Substitutions in a minibinder directed at a CGGC domain-containing protein

The target is a CGGC domain-containing protein.

Target sequence: MKKIAILACKMIREQNLCPADAKCLVALSRKEGEFERYKNDDVSILGIMDCGGCEGNKTRAICSLLLFKTQLVALKENIDVLHIGTCMMKFCPRKDDIIAAVKEKAGIEIIEGTHKYAPPTIFGN

Starting binder sequence: GRERLEEEVKEIMKEFGASSEVELLRKMKKEIIKKHDLSDDEIEILKEFVDLLVDSAENPGDADEHLSDSVIQNTIIKLYRNVLGIQ

The two are predicted to dock like this:
């Protein structure tokens, strides 16, 4: 059983540009994109957290991670892998700083990406 | 928004008998350790987190190094509701 979490962009989530985190959750359910690595494994998602916001976001991302880890401790749970959301990988100008800071504090494997990026199309539905 | 956070934090402070956010954070740390019977490794995680919050409360200014007051207040509320189990 692989236990995972996702770090997503706060701005995109608050503006409802990815409603209900559905792209990540559907991709996980189907084991698509970066979740293809779990095709022969049981996988469980324990949370989706955000980077804390664009201003001061390195320290806010660390705060989000430590809060999530503290909540998991209280729930007697842990995670094996943290996925950096495709929203952050494609659209966050500070992603490298955030990933570096989170890697320093995470103590677990970091995977860059979740679902495949599929830009909008008139006919691709 | 900010007034609502301050009011909620004041209510939590009254419950813990704390006169400052720093005192509150230290009291919450002790209660979390007790309530969840934390191991030494788990206490280390909590200590790192509380130290970040306390350091930010005592050294306002640099957004890249320290959390803002509103982030600290939101975090206190989240710890209270989700880690100490208050609904």
């Amino acid at each position: 059983m692989k236990k995972i979490a996702i770090l997503a962009c706060k701005m995109i989530r608050e503006q409802n540009l990815c409603p209900a985190d559905a792209k990540c959750l559907v991709a996980l359910s189907r084991k698509e994109g970066e979740f293809e690595r779990y095709k022969n494994d049981d996988v469980s998602i324990l949370g989706i957290m955000d980077c804390g916001g664009c201003e001061g976001n390195k320290t806010r991302a660390i705060c989000s991670l430590l809060l999530f880890k503290t909540q998991l401790v209280a729930l007697k749970e842990n995670i094996d892998v943290l996925h950096i959301g495709t929203c952050m990988m494609k659209f966050c100008p500070r992603k490298d700083d955030i990933i570096a800071a989170v890697k320093e504090k995470a103590g677990i494997e970091i995977i860059e990406g979740t679902h495949k990026y599929a830009p909008p199309t008139i006919f691709g539905n | 928004g900010r007034e609502r956070l301050e009011e909620e934090v004041k209510e939590i402070m009254k419950e813990f008998g704390a006169s400052s956010e720093v005192e509150l954070l230290r009291k919450m740390k002790k209660e979390i350790i007790k309530k969840h019977d934390l191991s030494d490794d788990e206490i280390e995680i909590l200590k790192e987190f509380v130290d970040l919050l306390v350091d930010s409360a005592e050294n306002p200014g640099d957004a890249d190094e320290h959390l803002s007051d509103s982030v600290i207040q939101n975090t206190i509320i989240k710890l209270y509701r989700n880690v100490l189990g208050i609904q």

All structures described here, and all gains, losses and unchanged outcomes, are estimated by computation rather than measured.

1. The first step makes two substitutions in binder helix 4: V to L at position 71, which grazes target R60 and C63, and V to N at position 83, which packs against target T70 and Q71. The variant is a poorer predicted binder than the starting design, which remains the parent. L71 settles against target R60, but N83 only brushes the surface that valine covered. Placing a polar amide at a packing site may be the cost, although the two effects cannot be separated.

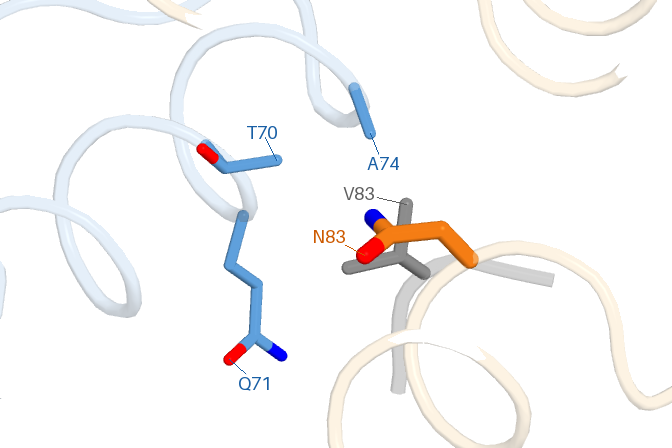
V to N at position 83 beside target T70, Q71 and A74, with the old side chain in gray, the new one in orange and target residues in blue. Here and below, any dashes link polar atoms that lie close in one sampled model; the text counts only contacts that most of the models share.

2. In a binder loop, A goes to K at position 63 and L to Y at position 67. The alanine just reaches target G56, while the leucine rests on target T59, R60 and C63. Computed binding goes down sharply, and the parent is kept. K63 forms a backbone hydrogen bond to target T59, but Y67 no longer packs on target R60, and binder E48 and L52 lose their packing on target L66 and C63. The larger ring may wedge the neighbouring surfaces apart.

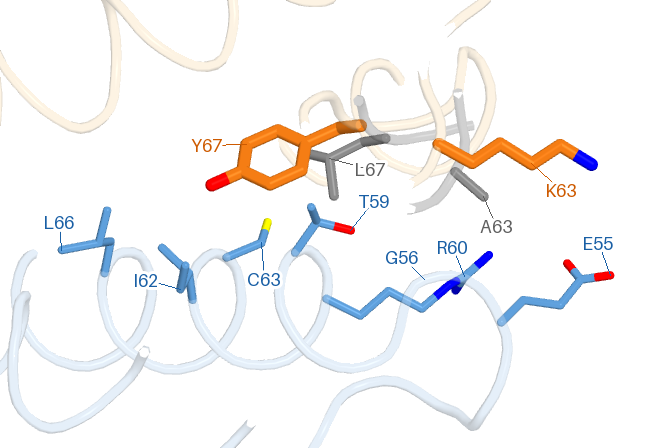
L to Y at position 67 and A to K at position 63, with target residues including G56, T59, R60 and C63.

3. This step combines H to K at position 36, I to L at position 45 and V to F at position 71. In the parent, loop residue H36 packs on target A74 and hydrogen-bonds to target A74 and K76; I45, in helix 3, lies on target K69; and V71 skims target R60 and C63. The modelled interface deteriorates, so none is retained. L45 and F71 both pack more extensively, but K36 makes no lasting contact, and binder K78 and L79 leave target L67. The added packing probably fails to repay these losses.

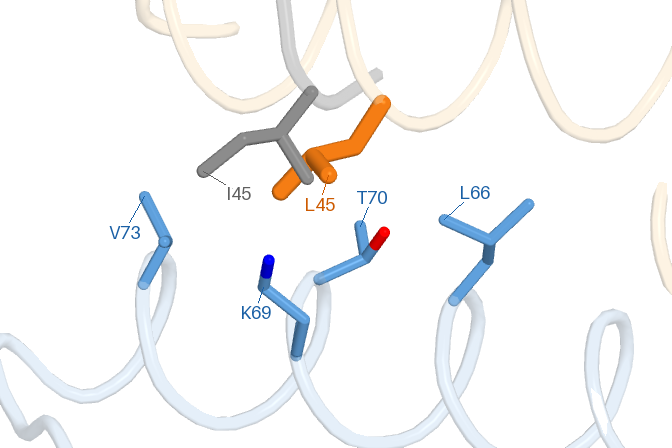
I to L at position 45, with target L66, K69, T70 and V73.

4. The substitutions are F to Y at position 49, A to Y at position 63 and V to D at position 83. F49 projects from helix 3 onto target C63, L66 and L67, A63 is at the margin near target G56, and V83 covers target T70 and Q71. The variant is far less likely to bind, by the model, and is discarded. No reliable complex emerges, so its contacts are unknown. A hydroxyl on a nonpolar patch and a carboxylate at a packing site could each be costly to shield from water.

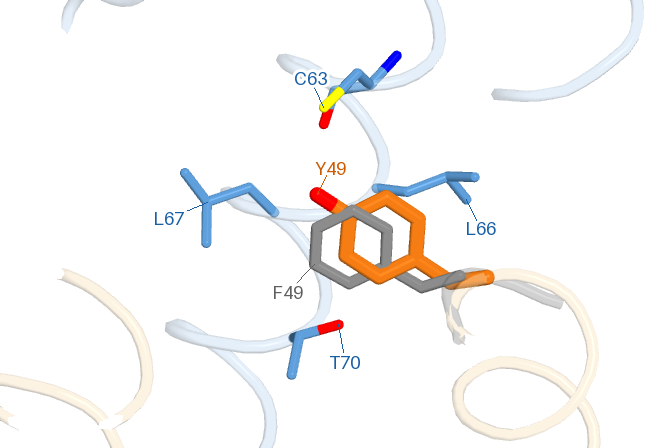
F to Y at position 49, laid onto the parent's pose, with target C63, L66, L67 and T70.

5. E becomes V at position 42 in helix 3, where glutamate packs on target V73, and N becomes Y at position 82 in helix 4, where asparagine lightly touches target Q71. The design is predicted to bind much worse, and the parent stands. The model cannot place this binder with confidence, leaving no contacts to explain the result. Valine is shorter than glutamate and less suited to a helix, while tyrosine adds considerable bulk; either might be responsible.

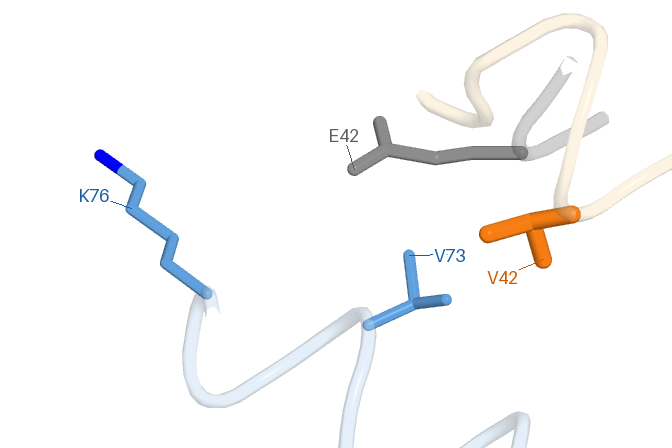
E to V at position 42, with target V73 and K76.

6. E to M at position 42 is paired with L to V at position 79. The parent residues contact target V73 and target L67, respectively. Computed binding falls steeply, and both substitutions are dropped. Again the binding arrangement is uncertain. Methionine keeps a long side chain but lacks the charge, so this step and the previous one may point to a role for the acid, though neither isolates it.

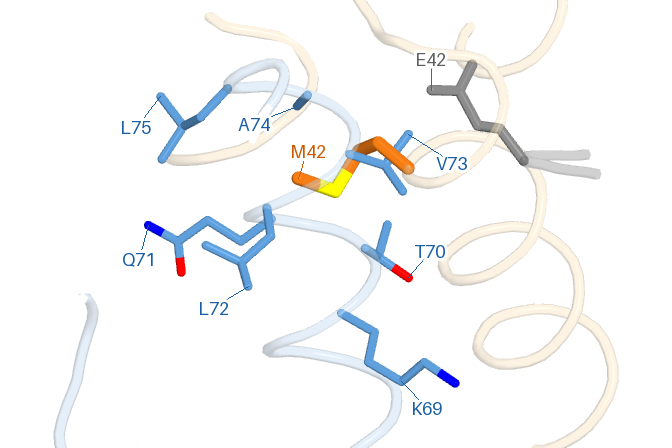
E to M at position 42, laid onto the parent's pose, with the target stretch from K69 to L75.

7. Here L goes to K at position 52, a helix 3 residue lying on target C63, and V goes to T at position 83, over target T70 and Q71. The result is a poorer predicted binder and is not carried forward. K52 gives up target C63 and only grazes target T59 and L66, while T83 packs on target A74 instead of its former partners. A charged lysine is probably a poor match for the nonpolar surface around the cysteine.

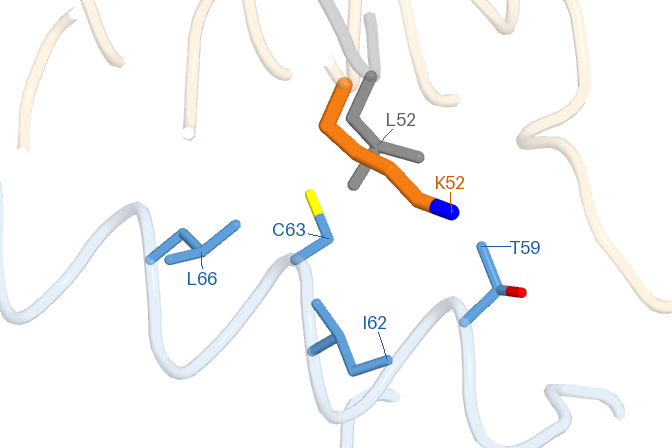
L to K at position 52, with target T59, I62, C63 and L66.

8. The step introduces D to Y at position 64 and V to Q at position 71. Loop residue D64 makes a backbone hydrogen bond to target T59, and V71 sits loosely by target R60 and C63. By the model, the variant is less likely to bind, and the parent is unchanged. Y64 makes only glancing contacts, the hydrogen bond to target T59 passes to binder E65, and Q71 of the binder packs on target R60. The shift suggests a displaced loop, and removing an acid near target K58 may also matter.

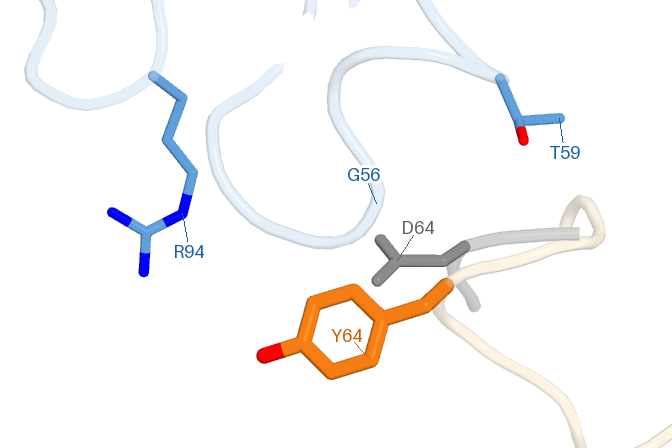
D to Y at position 64, with target G56, T59 and R94.

9. I to L at position 45 returns, now with L to K at position 79. In the parent these positions pack on target K69 and target L67, respectively. The modelled interface deteriorates severely, and neither substitution is kept. No dependable pose is obtained. Because L45 was compatible with a defined complex in step 3, suspicion falls mainly on the lysine, which may disturb the hydrophobic packing of helix 4.

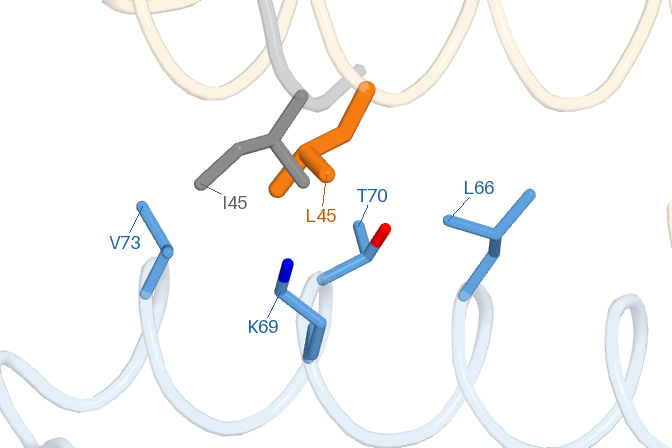
I to L at position 45, with target L66, K69, T70 and V73.

10. A is replaced by P at position 63, and N by I at position 82. Both parent residues touch the target only lightly, at G56 and Q71 respectively. The variant is a better predicted binder and becomes the parent. The new side chains still make little contact, but binder D37 gains a backbone hydrogen bond to target K76, I45 reaches target V73, and E65 forms a salt bridge with target K58, while L79 leaves target L67. The same shifts occurred in step 1, so they do not explain the gain by themselves. Proline may stiffen the loop, and isoleucine may suit the helix better than asparagine.

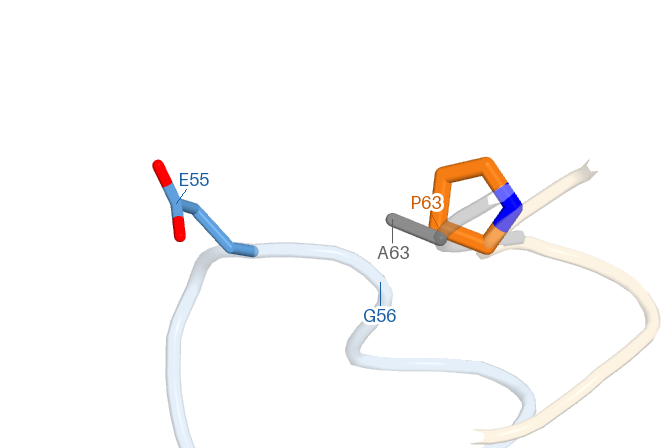
A to P at position 63, with target E55 and G56.

11. The substitutions are I to L at position 32, V to D at position 71 and G to L at position 85. I32 in helix 2 and G85 in helix 4 have no persistent target contact, and V71 is still only just touching target R60 and C63. Computed binding goes up, and all three pass into the new parent. D71 forms a salt bridge with target R60, L85 brushes target Q71, and L32 stays clear of the target. Binder T75 and I82 now pack on target C63 and T70, although F49 and V83 lose those respective contacts. The charge pair is an attractive explanation, since leucine, phenylalanine and glutamine could only lie against the arginine, but replacing a helical glycine may also help.

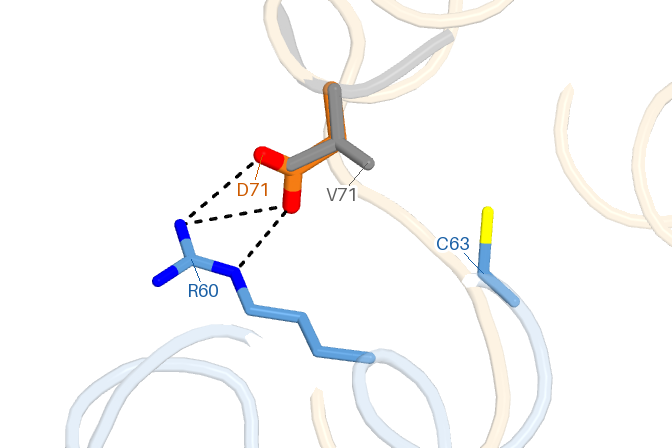
V to D at position 71, with target R60 and C63.

12. This step makes E to I at position 48, P to A at position 63 and D to L at position 71. In the parent, E48 of helix 3 packs on target L66, P63 has a backbone hydrogen bond to target N57, and D71 pairs with target R60. The design is predicted to bind far worse and is set aside. I48 still contacts target L66, but A63 loses the hydrogen bond, L71 merely packs on the arginine, and binder E42 loses a salt bridge it had with target K76. The result supports a role for the proline and the acids without showing which matters most.

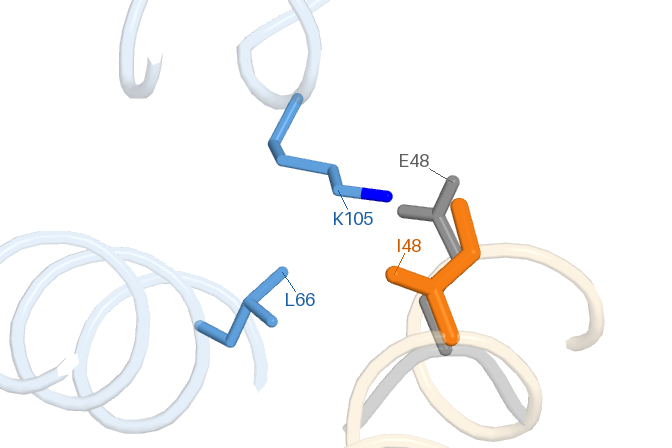
E to I at position 48, with target L66 and K105.

13. L to F at position 52, where leucine now packs on target I62 and C63, accompanies R to K at position 81, a helix 4 site without steady target contact. Computed binding is essentially unchanged, so the parent is retained. F52 extends the contact to target T59 and L66, and K81 remains unengaged. The site appears to have room for a ring, but leucine may already supply the useful packing.

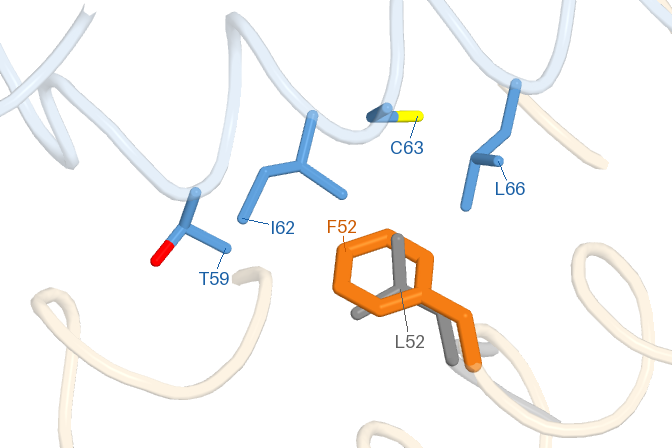
L to F at position 52, with target T59, I62, C63 and L66.

14. The same L to F at position 52, over target I62 and C63, is combined with E to K at position 65, whose glutamate pairs with target K58. The variant is about as likely to bind, by the model, and does not replace the parent. F52 packs as in step 13, while K65 loses the salt bridge and only skims target T59. With this background at least, the charge pair seems dispensable, perhaps because it lies in a loop exposed to water.

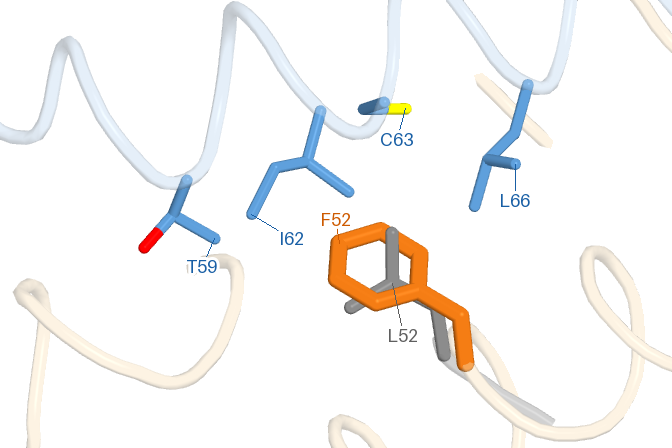
L to F at position 52, shown against target T59, I62, C63 and L66.

15. The substitutions are L to M at position 46, F to L at position 49 and L to M at position 67. Binder L46, in helix 3, grazes target T70; F49 covers target L66, L67 and T70; and binder L67 lies on target T59, R60 and C63. The modelled interface deteriorates, and the parent stays. M46 gains packing on target T70 and V73, but L49 loses target T70 and M67 loses target R60. Binder L38 and I45 also leave target V73, and E42 loses its salt bridge. All the new residues are hydrophobic, which suggests that shape matters here as well as polarity.

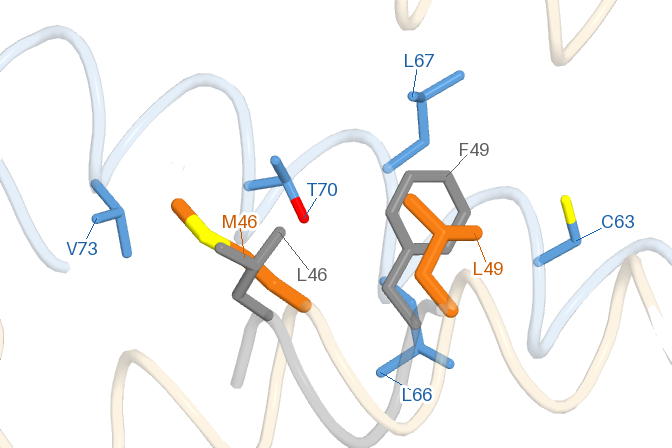
F to L at position 49 and L to M at position 46, with target C63, L66, L67, T70 and V73.

16. L to F at position 52 is joined by T to N at position 75 in helix 4. Both parent residues pack on target C63, and L52 also on target I62. The design is predicted to bind about equally well, and neither substitution is adopted. F52 again spreads over a wider surface, whereas N75 only brushes target C63 and L67. The threonine's packing probably contributes little, or the ring makes up for it.

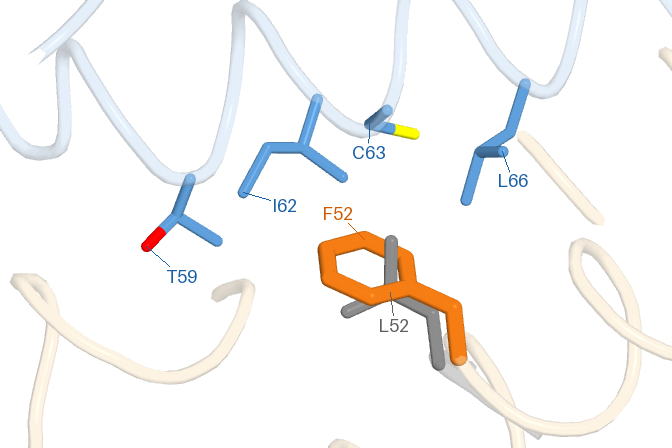
L to F at position 52, next to target T59, I62, C63 and L66.

17. I goes to E at position 45, which packs on target K69 and V73, and E goes to R at position 65, the partner of target K58. The variant is a poorer predicted binder and is not kept. E45 forms a salt bridge with target K69 but leaves target V73, and R65 makes no stable contact. Binder L38, E42 and E48 also lose contacts. Since a positive residue at position 65 was tolerated in step 14, the likelier cause is the exchange of hydrophobic packing for a charge pair at position 45.

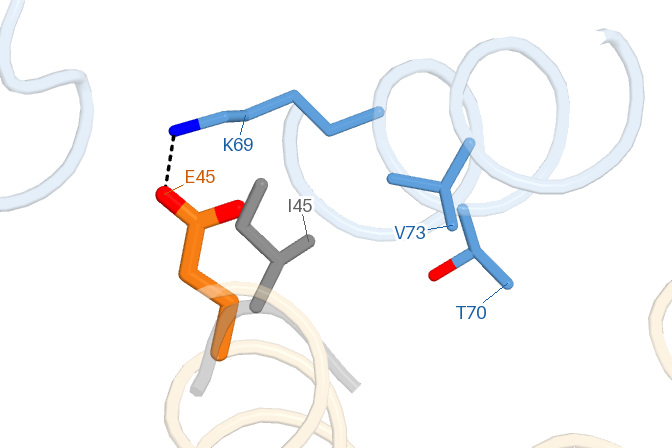
I to E at position 45, with target K69, T70 and V73.

The best design overall is the one from step 11. It has a confidently modelled interface and is predicted to bind far better than the starting design. It carries I to L at position 32, A to P at 63, V to D at 71, N to I at 82 and G to L at 85.

Final binder sequence: GRERLEEEVKEIMKEFGASSEVELLRKMKKELIKKHDLSDDEIEILKEFVDLLVDSAENPGDPDEHLSDSDIQNTIIKLYRIVLLIQ

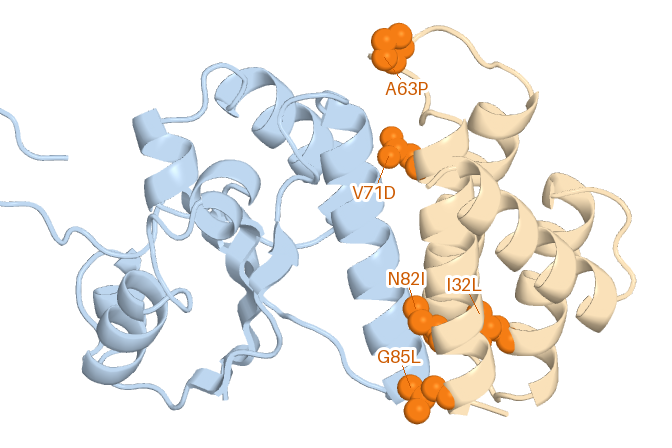
The final complex, with the target in pale blue, the binder in pale orange and the side chains that differ from the start as orange spheres.

The predictions favor a binder that covers the target's helical face from T59 to A74 with well-fitted hydrophobic side chains. These are phenylalanine at position 49 over target L66, L67 and T70; leucine or phenylalanine at 52 over target I62 and C63; leucine at 67 against target T59, R60 and C63; and isoleucine at 45, with leucine at 38, by target V73. Isoleucine at 82 adds packing on target T70 and Q71.

Around this core, the predictions favor aspartate at 71 opposite target R60, glutamate at 42 near target K76, and a loop with P63 and D64 whose backbone hydrogen-bonds to target N57 and T59. Positions 65, 75 and 81 appear more tolerant. Because substitutions were always made in groups, these individual preferences remain inferences. The changes to avoid, on the same computed evidence, are charged or polar residues at 45, 49, 52, 79 and 83, tyrosine in the loop at 63, 64 or 67, and removal of the acids at 42 and 71.